# Designing a minibinder against a UspA domain-containing protein

The target is a UspA domain-containing protein from Ilumatobacter.

Target sequence: MKLLIGVDDSQESRHAIDVAFEFFGTDADYTVMSIGETRPVFSTGFAGGTFASAVDLTESFDAAHQAALELARDAAASLPVDAEVNAHVGHPGVELCEAAAELEAAAVVIGSHDKNAWERLLHPSIGRYLVDNAPCPVIVVR

Starting minibinder: QNFELPEEIRELFFGNALGVYFPAGKKYDEEILREILKKVIKYVLKKVEKGEIKLSEEDQEKLKKMLEKLNQ

Computed backbone of the complex, before any changes:
């Protein structure tokens, strides 16, 4: 059984990893994935503005990807078994859905720091996109 | 092999600790779905026993019966 765990730098994500392992144990194959934010590309051609070079944009993307990869590695280290580590840059909901499909994941597990009622978790957010679009069940841990 | 979940089972919430969502319009492998549901119910019942999730006696009994049916 293949499992995808979506993480960020929160304690809720670390709790979600612990819960995922409690559910599925040592016999599951774990992939821990973090999504780096896309930085808005902003060019100003108006008086006195600066323009980001193609090199600067590439370095910003690479830095975001590397930070996401390190975060996923750190999160995966809390598992008592070896796990695949993955990182992408983009919209977290879209990237998690695509990764779940590619892996043929049996489930996606994410943490939530939203303390509101469960219907408000479905507010326009990563969780809402994932719940509506994932190719498999989505487990949300609080 | 594949089946679609009835809409009334699309979202399962267990206190303020856990939610399980089944995206609509997807075909699920029955065996995988049963295993996921068994694992979720076992986890919830364990947490209730430890006092970490609060469920009524009625809800606990419903989960135990559901688990029994999933094991058939």
């Amino acid at each position: 059984m293949k499992l995808l765990i979506g993480v960020d730098d929160s304690q809720e994500s670390r709790h979600a990893i612990d819960v995922a392992f409690e559910f599925f144990g040592t016999d599951a194959d774990y992939t821990v994935m973090s999504i780096g934010e896309t930085r808005p590309v902003f060019s100003t051609g108006f008086a006195g503005g600066t323009f980001a070079s193609a090199v600067d944009l590439t370095e910003s993307f690479d830095a975001a990807h590397q930070a996401a990869l390190e975060l996923a590695r750190d999160a995966a280290a809390s598992l008592p078994v070896d796990a695949e580590v993955n990182a992408h840059v983009g919209h977290p909901g879209v990237e998690l859905c695509e990764a779940a499909a590619e892996l043929e994941a049996a489930a996606v597990v994410i943490g939530s720091h939203d303390k509101n009622a469960w219907e408000r978790l479905l507010h326009p957010s990563i969780g809402r996109y994932l719940v509506d679009n994932a190719p498999c069940p989505v487990i949300v841990v609080r | 092999q594949n089946f679609e979940l009835p809409e009334e089972i699309r979202e399962l919430f267990f206190g303020n600790a856990l939610g399980v969502y089944f995206p609509a319009g997807k075909k699920y492998d029955e065996e995988i779905l049963r295993e996921i549901l068994k694992k979720v119910i076992k986890y919830v019942l364990k947490k209730v026993e430890k006092g970490e999730i609060k469920l009524s006696e009625e809800d606990q009994e419903k989960l135990k019966k559901m688990l029994e049916k999933l094991n058939q």

All structures and binding effects described here are computational predictions, not laboratory measurements.

## Round 1: F13->K + N16->Y + Y21->I

With F13->K + N16->Y + Y21->I, predicted binding is weaker, and the starting design remains the running best. On the binder's first strand, F13 rests against target W118, which lysine only grazes. Loop residue N16 gives up a hydrogen bond to target R142, and its replacement leans on target K115. On the second strand, I21 keeps the backbone hydrogen bond to target V138 and touches W118 and V131, but loses the tyrosine's contacts with L121, L122 and V140. Reduced hydrophobic coverage is a plausible cause, though the three replacements cannot be separated.

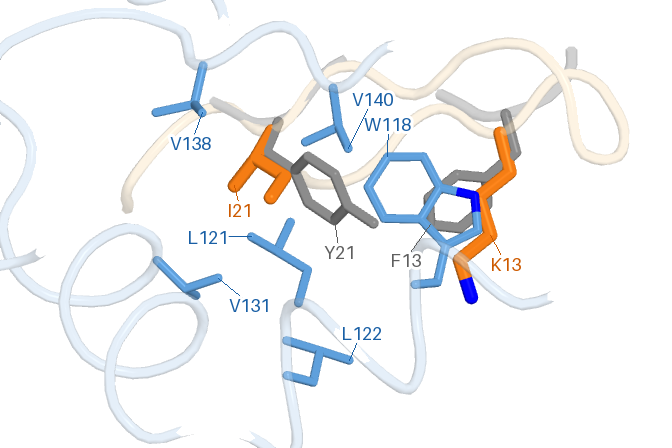
Y21->I and F13->K near target W118, L121, L122, V131 and V140, with old side chains in gray, new ones in orange and target residues in blue. Throughout, dashed lines are the polar contacts of just the one model drawn; the text follows the consensus of the predictions, so the two can differ.

## Round 2: G15->H + Y28->F + K46->L

G15->H + Y28->F + K46->L leaves the modelled interaction about the same, and the replacements are not kept. In a binder loop, F28 covers target C136 and P137 just as tyrosine does, suggesting that the hydroxyl is dispensable. H15 loses the glycine's hydrogen bond to target W118, and L46, on the first helix, drops a marginal contact with target E22. Other contacts rearrange, including a new hydrogen bond from binder F14 to target R142, so gains and losses may cancel.

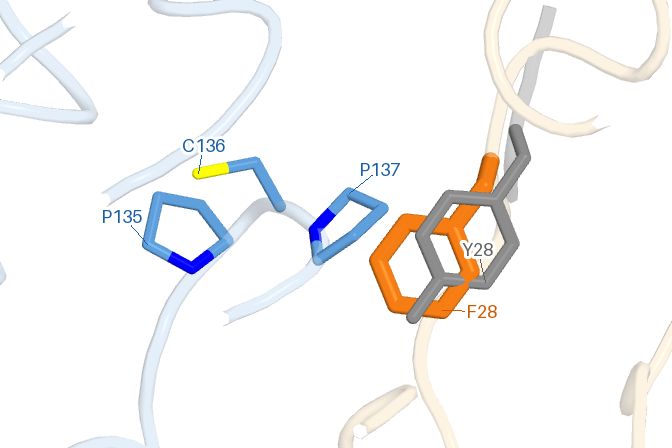
Y28->F beside target P135, C136 and P137.

## Round 3: D59->E

After D59->E, predicted binding is essentially unchanged, so the starting design stays. Position 59 lies on the binder's second helix, where neither acid makes a lasting contact with the target. Binder P23 loses contact with target C136, at no evident cost.

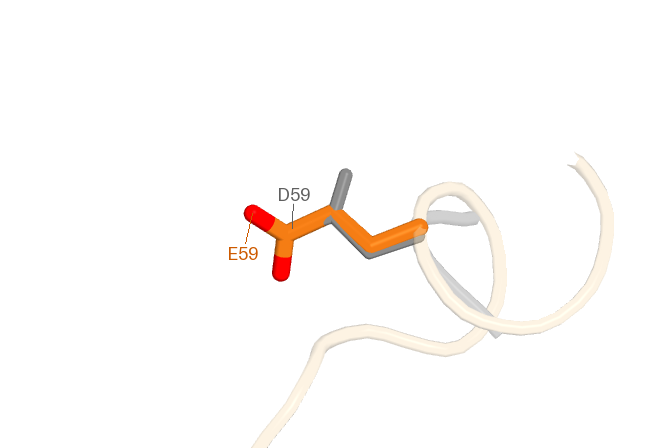
D59->E, with no target residue near enough to be drawn.

## Round 4: P23->Y + K26->V + K39->I

The variant P23->Y + K26->V + K39->I is less likely to bind, by the model, and is set aside. Binder loop residues P23 and K26 originally lie along target A134, P135 and C136. Y23 instead meets target V131, V138 and V140, while V26 moves to D132, N133 and A134. On the first helix, I39 adds target F23 to the lysine's contact with F24.

The whole binder shifts along the target's strand. The backbone of binder Y23 now pairs with target V138, Y21 with V140 and G19 with R142, so the pairing has slipped by two residues. Binder F13 and G15 lose target W118. The new register appears less favorable, although no one replacement can be blamed for it.

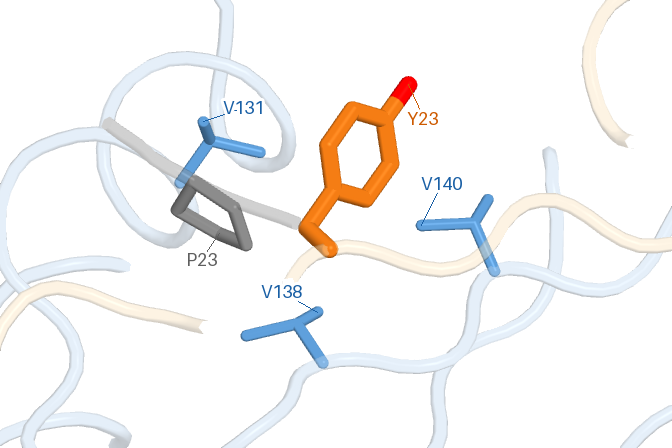
P23->Y near target V131, V138 and V140, with the old binder laid onto the new pose.

## Round 5: Y21->K

Y21->K alone makes the modelled interaction weaker, and the tyrosine is retained. The lysine preserves the backbone bond to target V138 and the contact with V131, and even forms a salt bridge with D132. However, it leaves target L121, L122 and V140 behind. A charge pair apparently cannot make up for a broad ring lying across this hydrophobic patch.

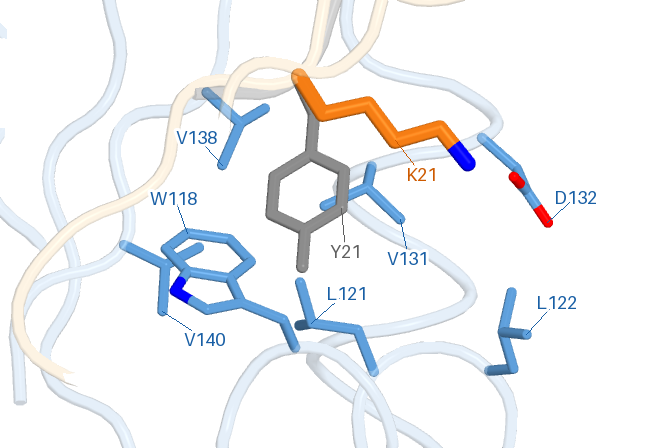
Y21->K among target L121, L122, V131, D132 and V140.

## Round 6: A17->Y + P23->T + E35->I

A17->Y + P23->T + E35->I is expected to be a weaker binder and is not carried forward. On the binder's second strand, Y17 keeps the alanine's backbone bond to target R142 without adding a contact. T23 trades the proline's packing against target A134 and C136 for hydrogen bonds to the backbone of V131 and A134 and a contact with D132. On the first helix, I35 sits more firmly against target M1 than the glutamate does. Meanwhile, binder G15 loses target W118 and binder L18 loses target V141. Those losses, or a floppier loop without proline, may outweigh the gains.

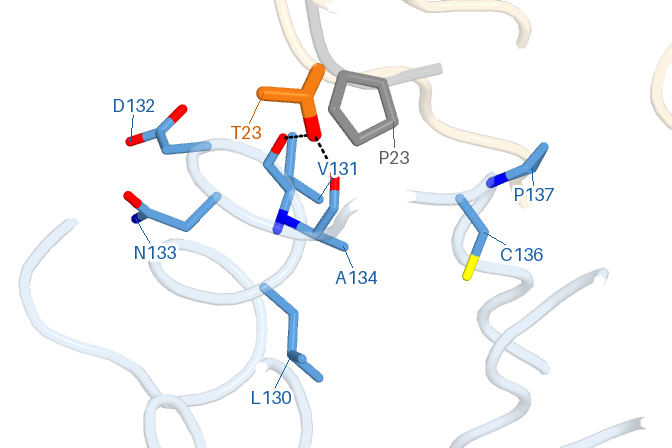
P23->T beside the target stretch from L130 to P137.

## Round 7: R10->Q + F22->N + P23->V

Predicted binding is much weaker with R10->Q + F22->N + P23->V, and the variant is dropped. The model cannot place it reliably, so its contacts are unknown. In the running best, loop residue R10 has no stable target partner, whereas F22 rests on target P137 and P23 on A134 and C136. Removing an aromatic ring and a rigid proline together, just after the pairing strand, is the likelier source of trouble.

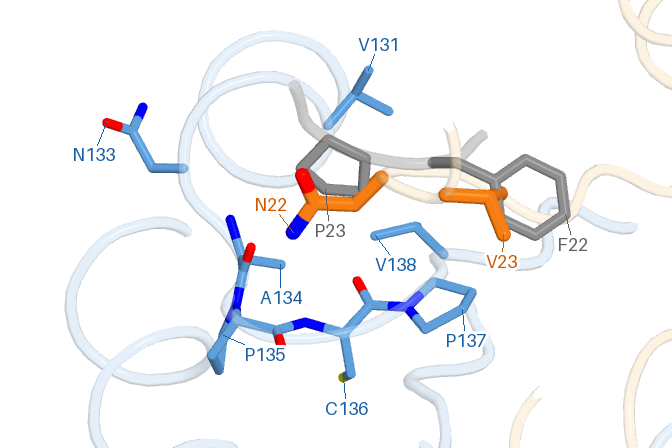
P23->V and F22->N near target A134, C136 and P137, with the variant laid onto the earlier design's pose.

## Round 8: L33->V + I36->L + Y43->T

With L33->V + I36->L + Y43->T, predicted binding is stronger, and this design becomes the running best. All three positions lie on the binder's first helix. Residue 33 makes no lasting target contact before or after. I36 touches target A106, but L36 reaches M1, F24, A107 and P137. Leucine branches farther from the backbone than isoleucine, which may suit this hydrophobic pocket.

T43 keeps the tyrosine's contact with target F23 while giving up V19 and E22. Binder V44 now also meets target F23, and binder L18 gains target I139. A smaller residue at 43 may let the helix settle better, but the credit belongs to the set as a whole.

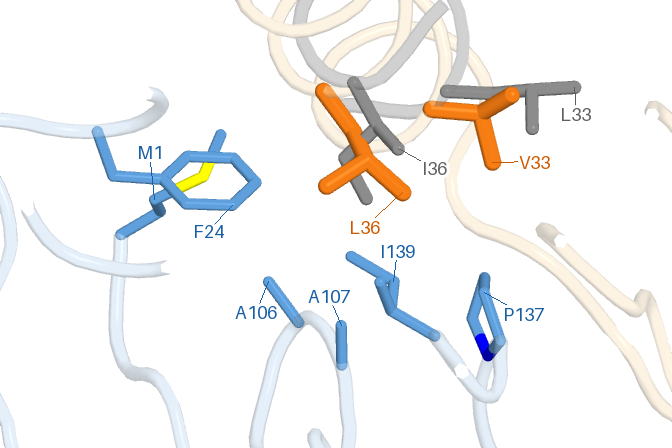
I36->L and L33->V, with target M1, F24, A106, A107, P137 and I139.

## Round 9: Y21->A

Y21->A gives a design that is less likely to bind, by the model, so the round 8 design stands. In that design, the tyrosine touches target W118, V131 and V140. Alanine reaches only V131, while the backbone bond to V138 survives. Strand pairing evidently supplies only part of this position's value, with the rest coming from the side chain.

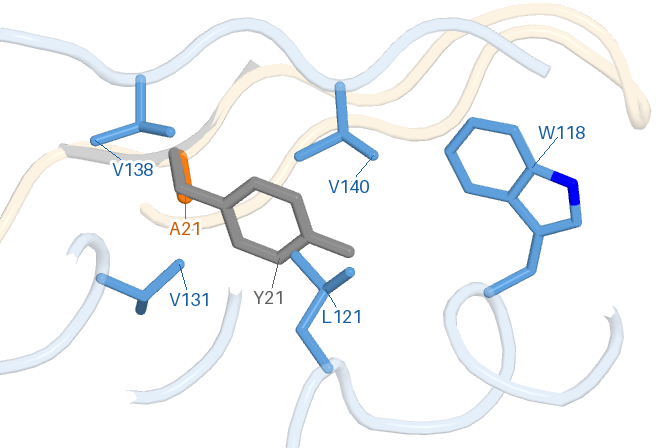
Y21->A facing target W118, L121, V131, V138 and V140.

## Round 10: E11->D + I32->V + L36->R

The modelled interaction gets far weaker with E11->D + I32->V + L36->R, and none of these is kept. No trustworthy arrangement of the complex emerges. In the running best, E11 on the first strand makes no consistent target contact, and I32 on the first helix touches target A106. The main suspect is R36, which would put a long, charged side chain where leucine fits among target M1, F24, A107 and P137, though it is not tested alone.

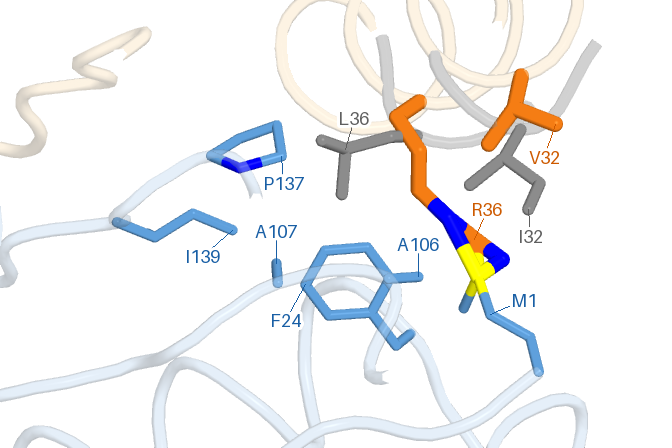
L36->R and I32->V, with target M1, F24, A106, A107 and P137.

## Round 11: K47->P

K47->P weakens predicted binding, and the lysine stays. Its salt bridge with target E22 disappears, and proline offers no contact in return. Binder T43 picks up target E22, but binder V44 loses target F23. Proline also lacks the amide hydrogen needed for helical hydrogen bonding, so the cost may reflect a distorted first helix as well as the lost charge pair.

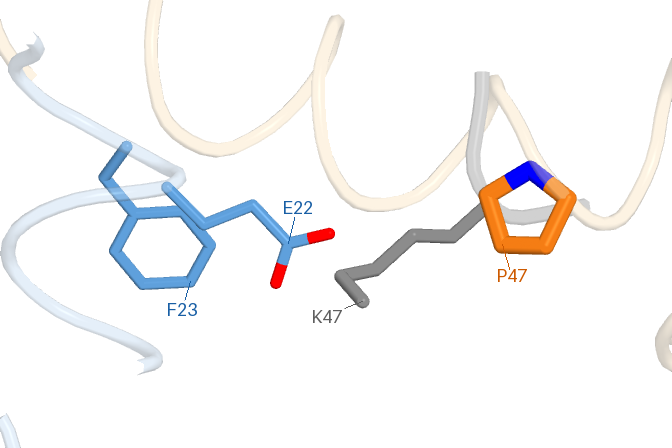
K47->P next to target E22 and F23.

## Round 12: G15->Y + F22->M + I32->M

G15->Y + F22->M + I32->M is expected to bind more weakly, leaving the running best unchanged. Y15 loses the loop's hydrogen bond to target W118, while M22 and M32 keep their predecessors' partners, target P137 and A106. Binder K26 gains target N133 and binder V33 gains P137, but binder V20 loses target I139 and binder L36 loses M1. The same hydrogen bond goes missing in round 2 without a net penalty, so these contacts do not point to a clear cause.

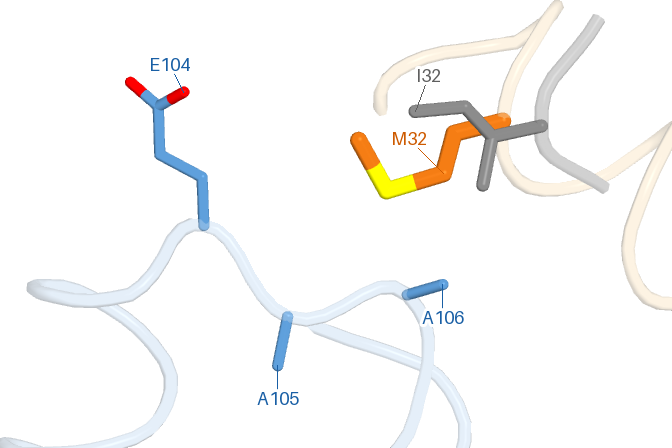
I32->M beside target E104, A105 and A106.

## Round 13: A17->P

With A17->P, the modelled interaction gets weaker, and alanine is retained. The backbone bond to target R142 persists, but binder F13 and G15 both lose hold of target W118. Proline's restricted backbone at the start of the second strand probably reshapes the preceding turn, pulling those residues away from the tryptophan.

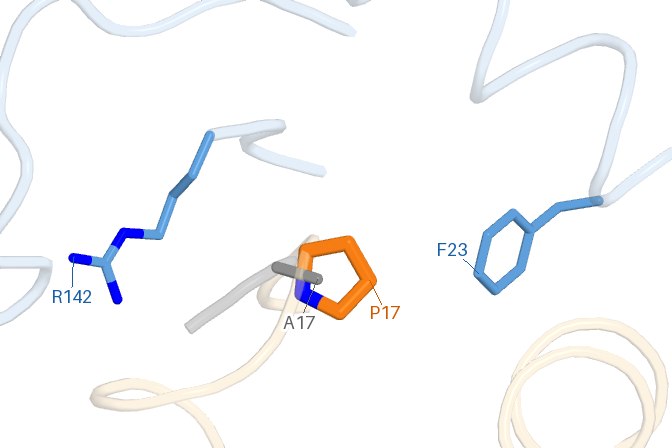
A17->P near target F23 and R142.

## Round 14: F13->W + V40->S + K47->H

F13->W + V40->S + K47->H is far less likely to bind, by the model, and is discarded. W13 lies against target R142, abandoning the phenylalanine's partners W118 and E119. On the first helix, V40 contacts target F23 and F24, whereas the small, polar serine only brushes F23. H47 retains just a faint contact with target E22 in place of the salt bridge. Binder G15 and V20 also lose target W118 and I139, respectively. The large drop probably reflects several parts of the interface loosening at once.

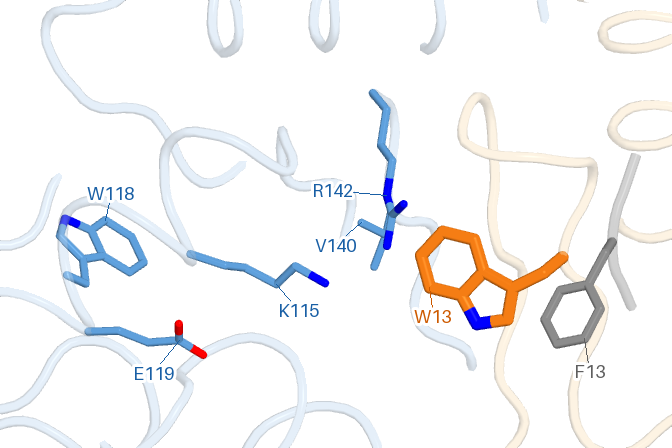
F13->W among target K115, W118, E119, V140 and R142.

## Round 15: T43->N

T43->N makes predicted binding stronger and joins the round 8 replacements in the running best. Like threonine, asparagine lies against target F23, but it also forms a hydrogen bond to that residue's backbone. Its amide appears to have the reach to anchor the binder's first helix while preserving the packing. Across the interface, binder Y21 regains target L121.

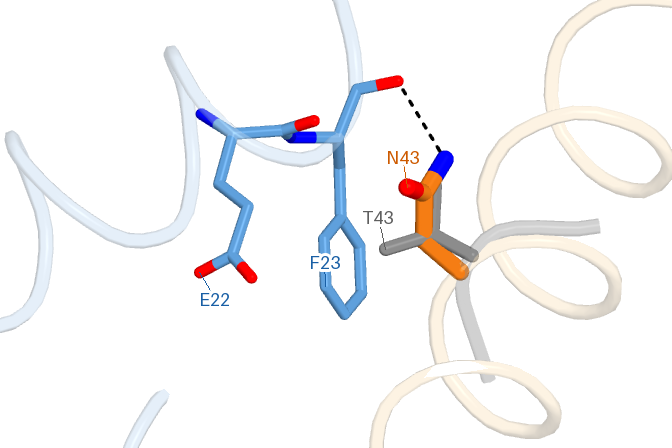
T43->N beside target E22 and F23.

## Round 16: Y21->H

Y21->H is expected to yield a weaker binder, so the round 15 design stands. Here the tyrosine touches target W118, L121, V131 and V140 and hydrogen-bonds to the backbone of W118. Histidine keeps V131, V140 and the backbone pairing with V138, but loses W118 and L121. Binder G15 loses its bond to target W118 too. A smaller, more polar ring seems unable to span the patch.

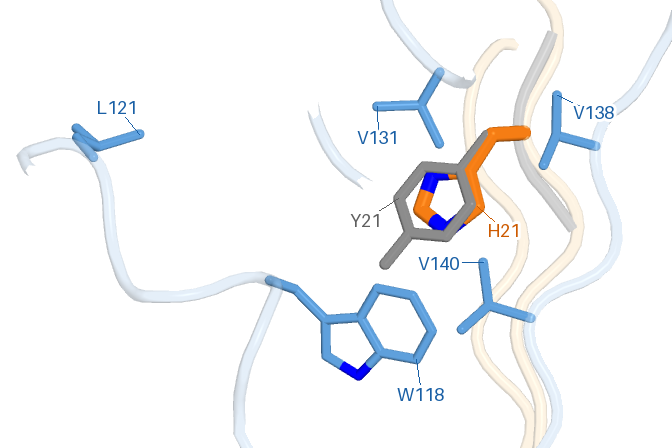
Y21->H among target W118, L121, V131, V138 and V140.

## Round 17: N16->R + Y21->E + Y28->M

Predicted binding is far weaker with N16->R + Y21->E + Y28->M, which is not adopted. The model finds no dependable placement for it. In the running best, N16 only skims target W118 and R142, while Y28 covers C136 and P137. Glutamate at 21 would put a negative charge against a hydrophobic patch, a likely liability given the earlier results there, although the other replacements may contribute.

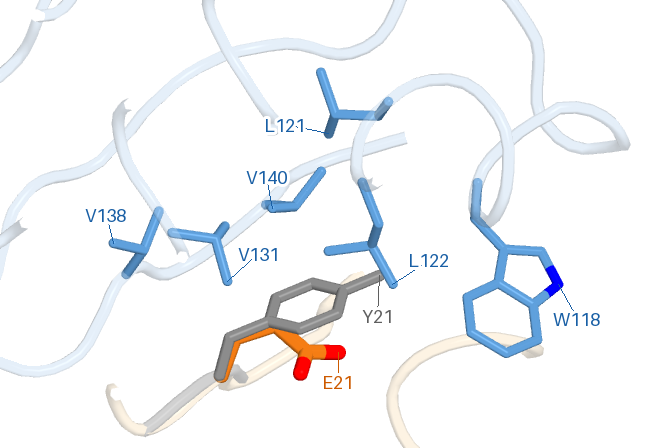
Y21->E facing target W118, L121, L122, V131 and V140.

## What this target wants from a binder

The best design overall comes from round 15. It carries L33->V + I36->L + Y43->N relative to the start, and its predicted binding is much stronger, with a confidently modelled interface.

Final minibinder: QNFELPEEIRELFFGNALGVYFPAGKKYDEEIVRELLKKVIKNVLKKVEKGEIKLSEEDQEKLKKMLEKLNQ

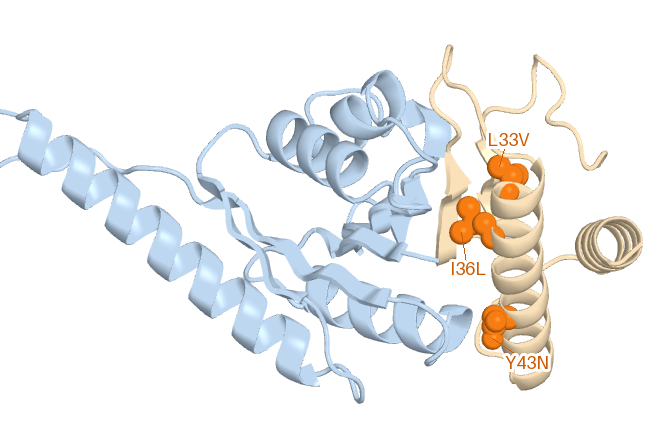
The final complex, with the target in pale blue, the binder in pale orange and side chains that differ from the start as orange spheres.

The predictions favor a binder strand that pairs with the target's terminal strand, with binder A17, G19 and Y21 bonded to the backbones of target R142, V140 and V138. Between them, hydrophobic L18 and V20 cover target I139. The clearest side-chain preference is for tyrosine at 21, spanning target W118, L121, V131 and V140. Lysine, alanine and histidine each weaken predicted binding there.

Along the first helix, the model favors hydrophobic residues against target F23 and F24, with leucine at 36 and valine at 40, although those positions change only in combination. Asparagine at 43 adds a hydrogen bond to the backbone of target F23, and lysine at 47 complements target E22.

On the flanks, the favored designs keep binder F13 against target W118, and F22, P23 and an aromatic residue at 28 along the target loop from A134 to P137. The predictions argue against proline at 17 or 47 and, less directly, against charged or polar replacements at 22, 36 and 40, or loop changes that shift the strand register.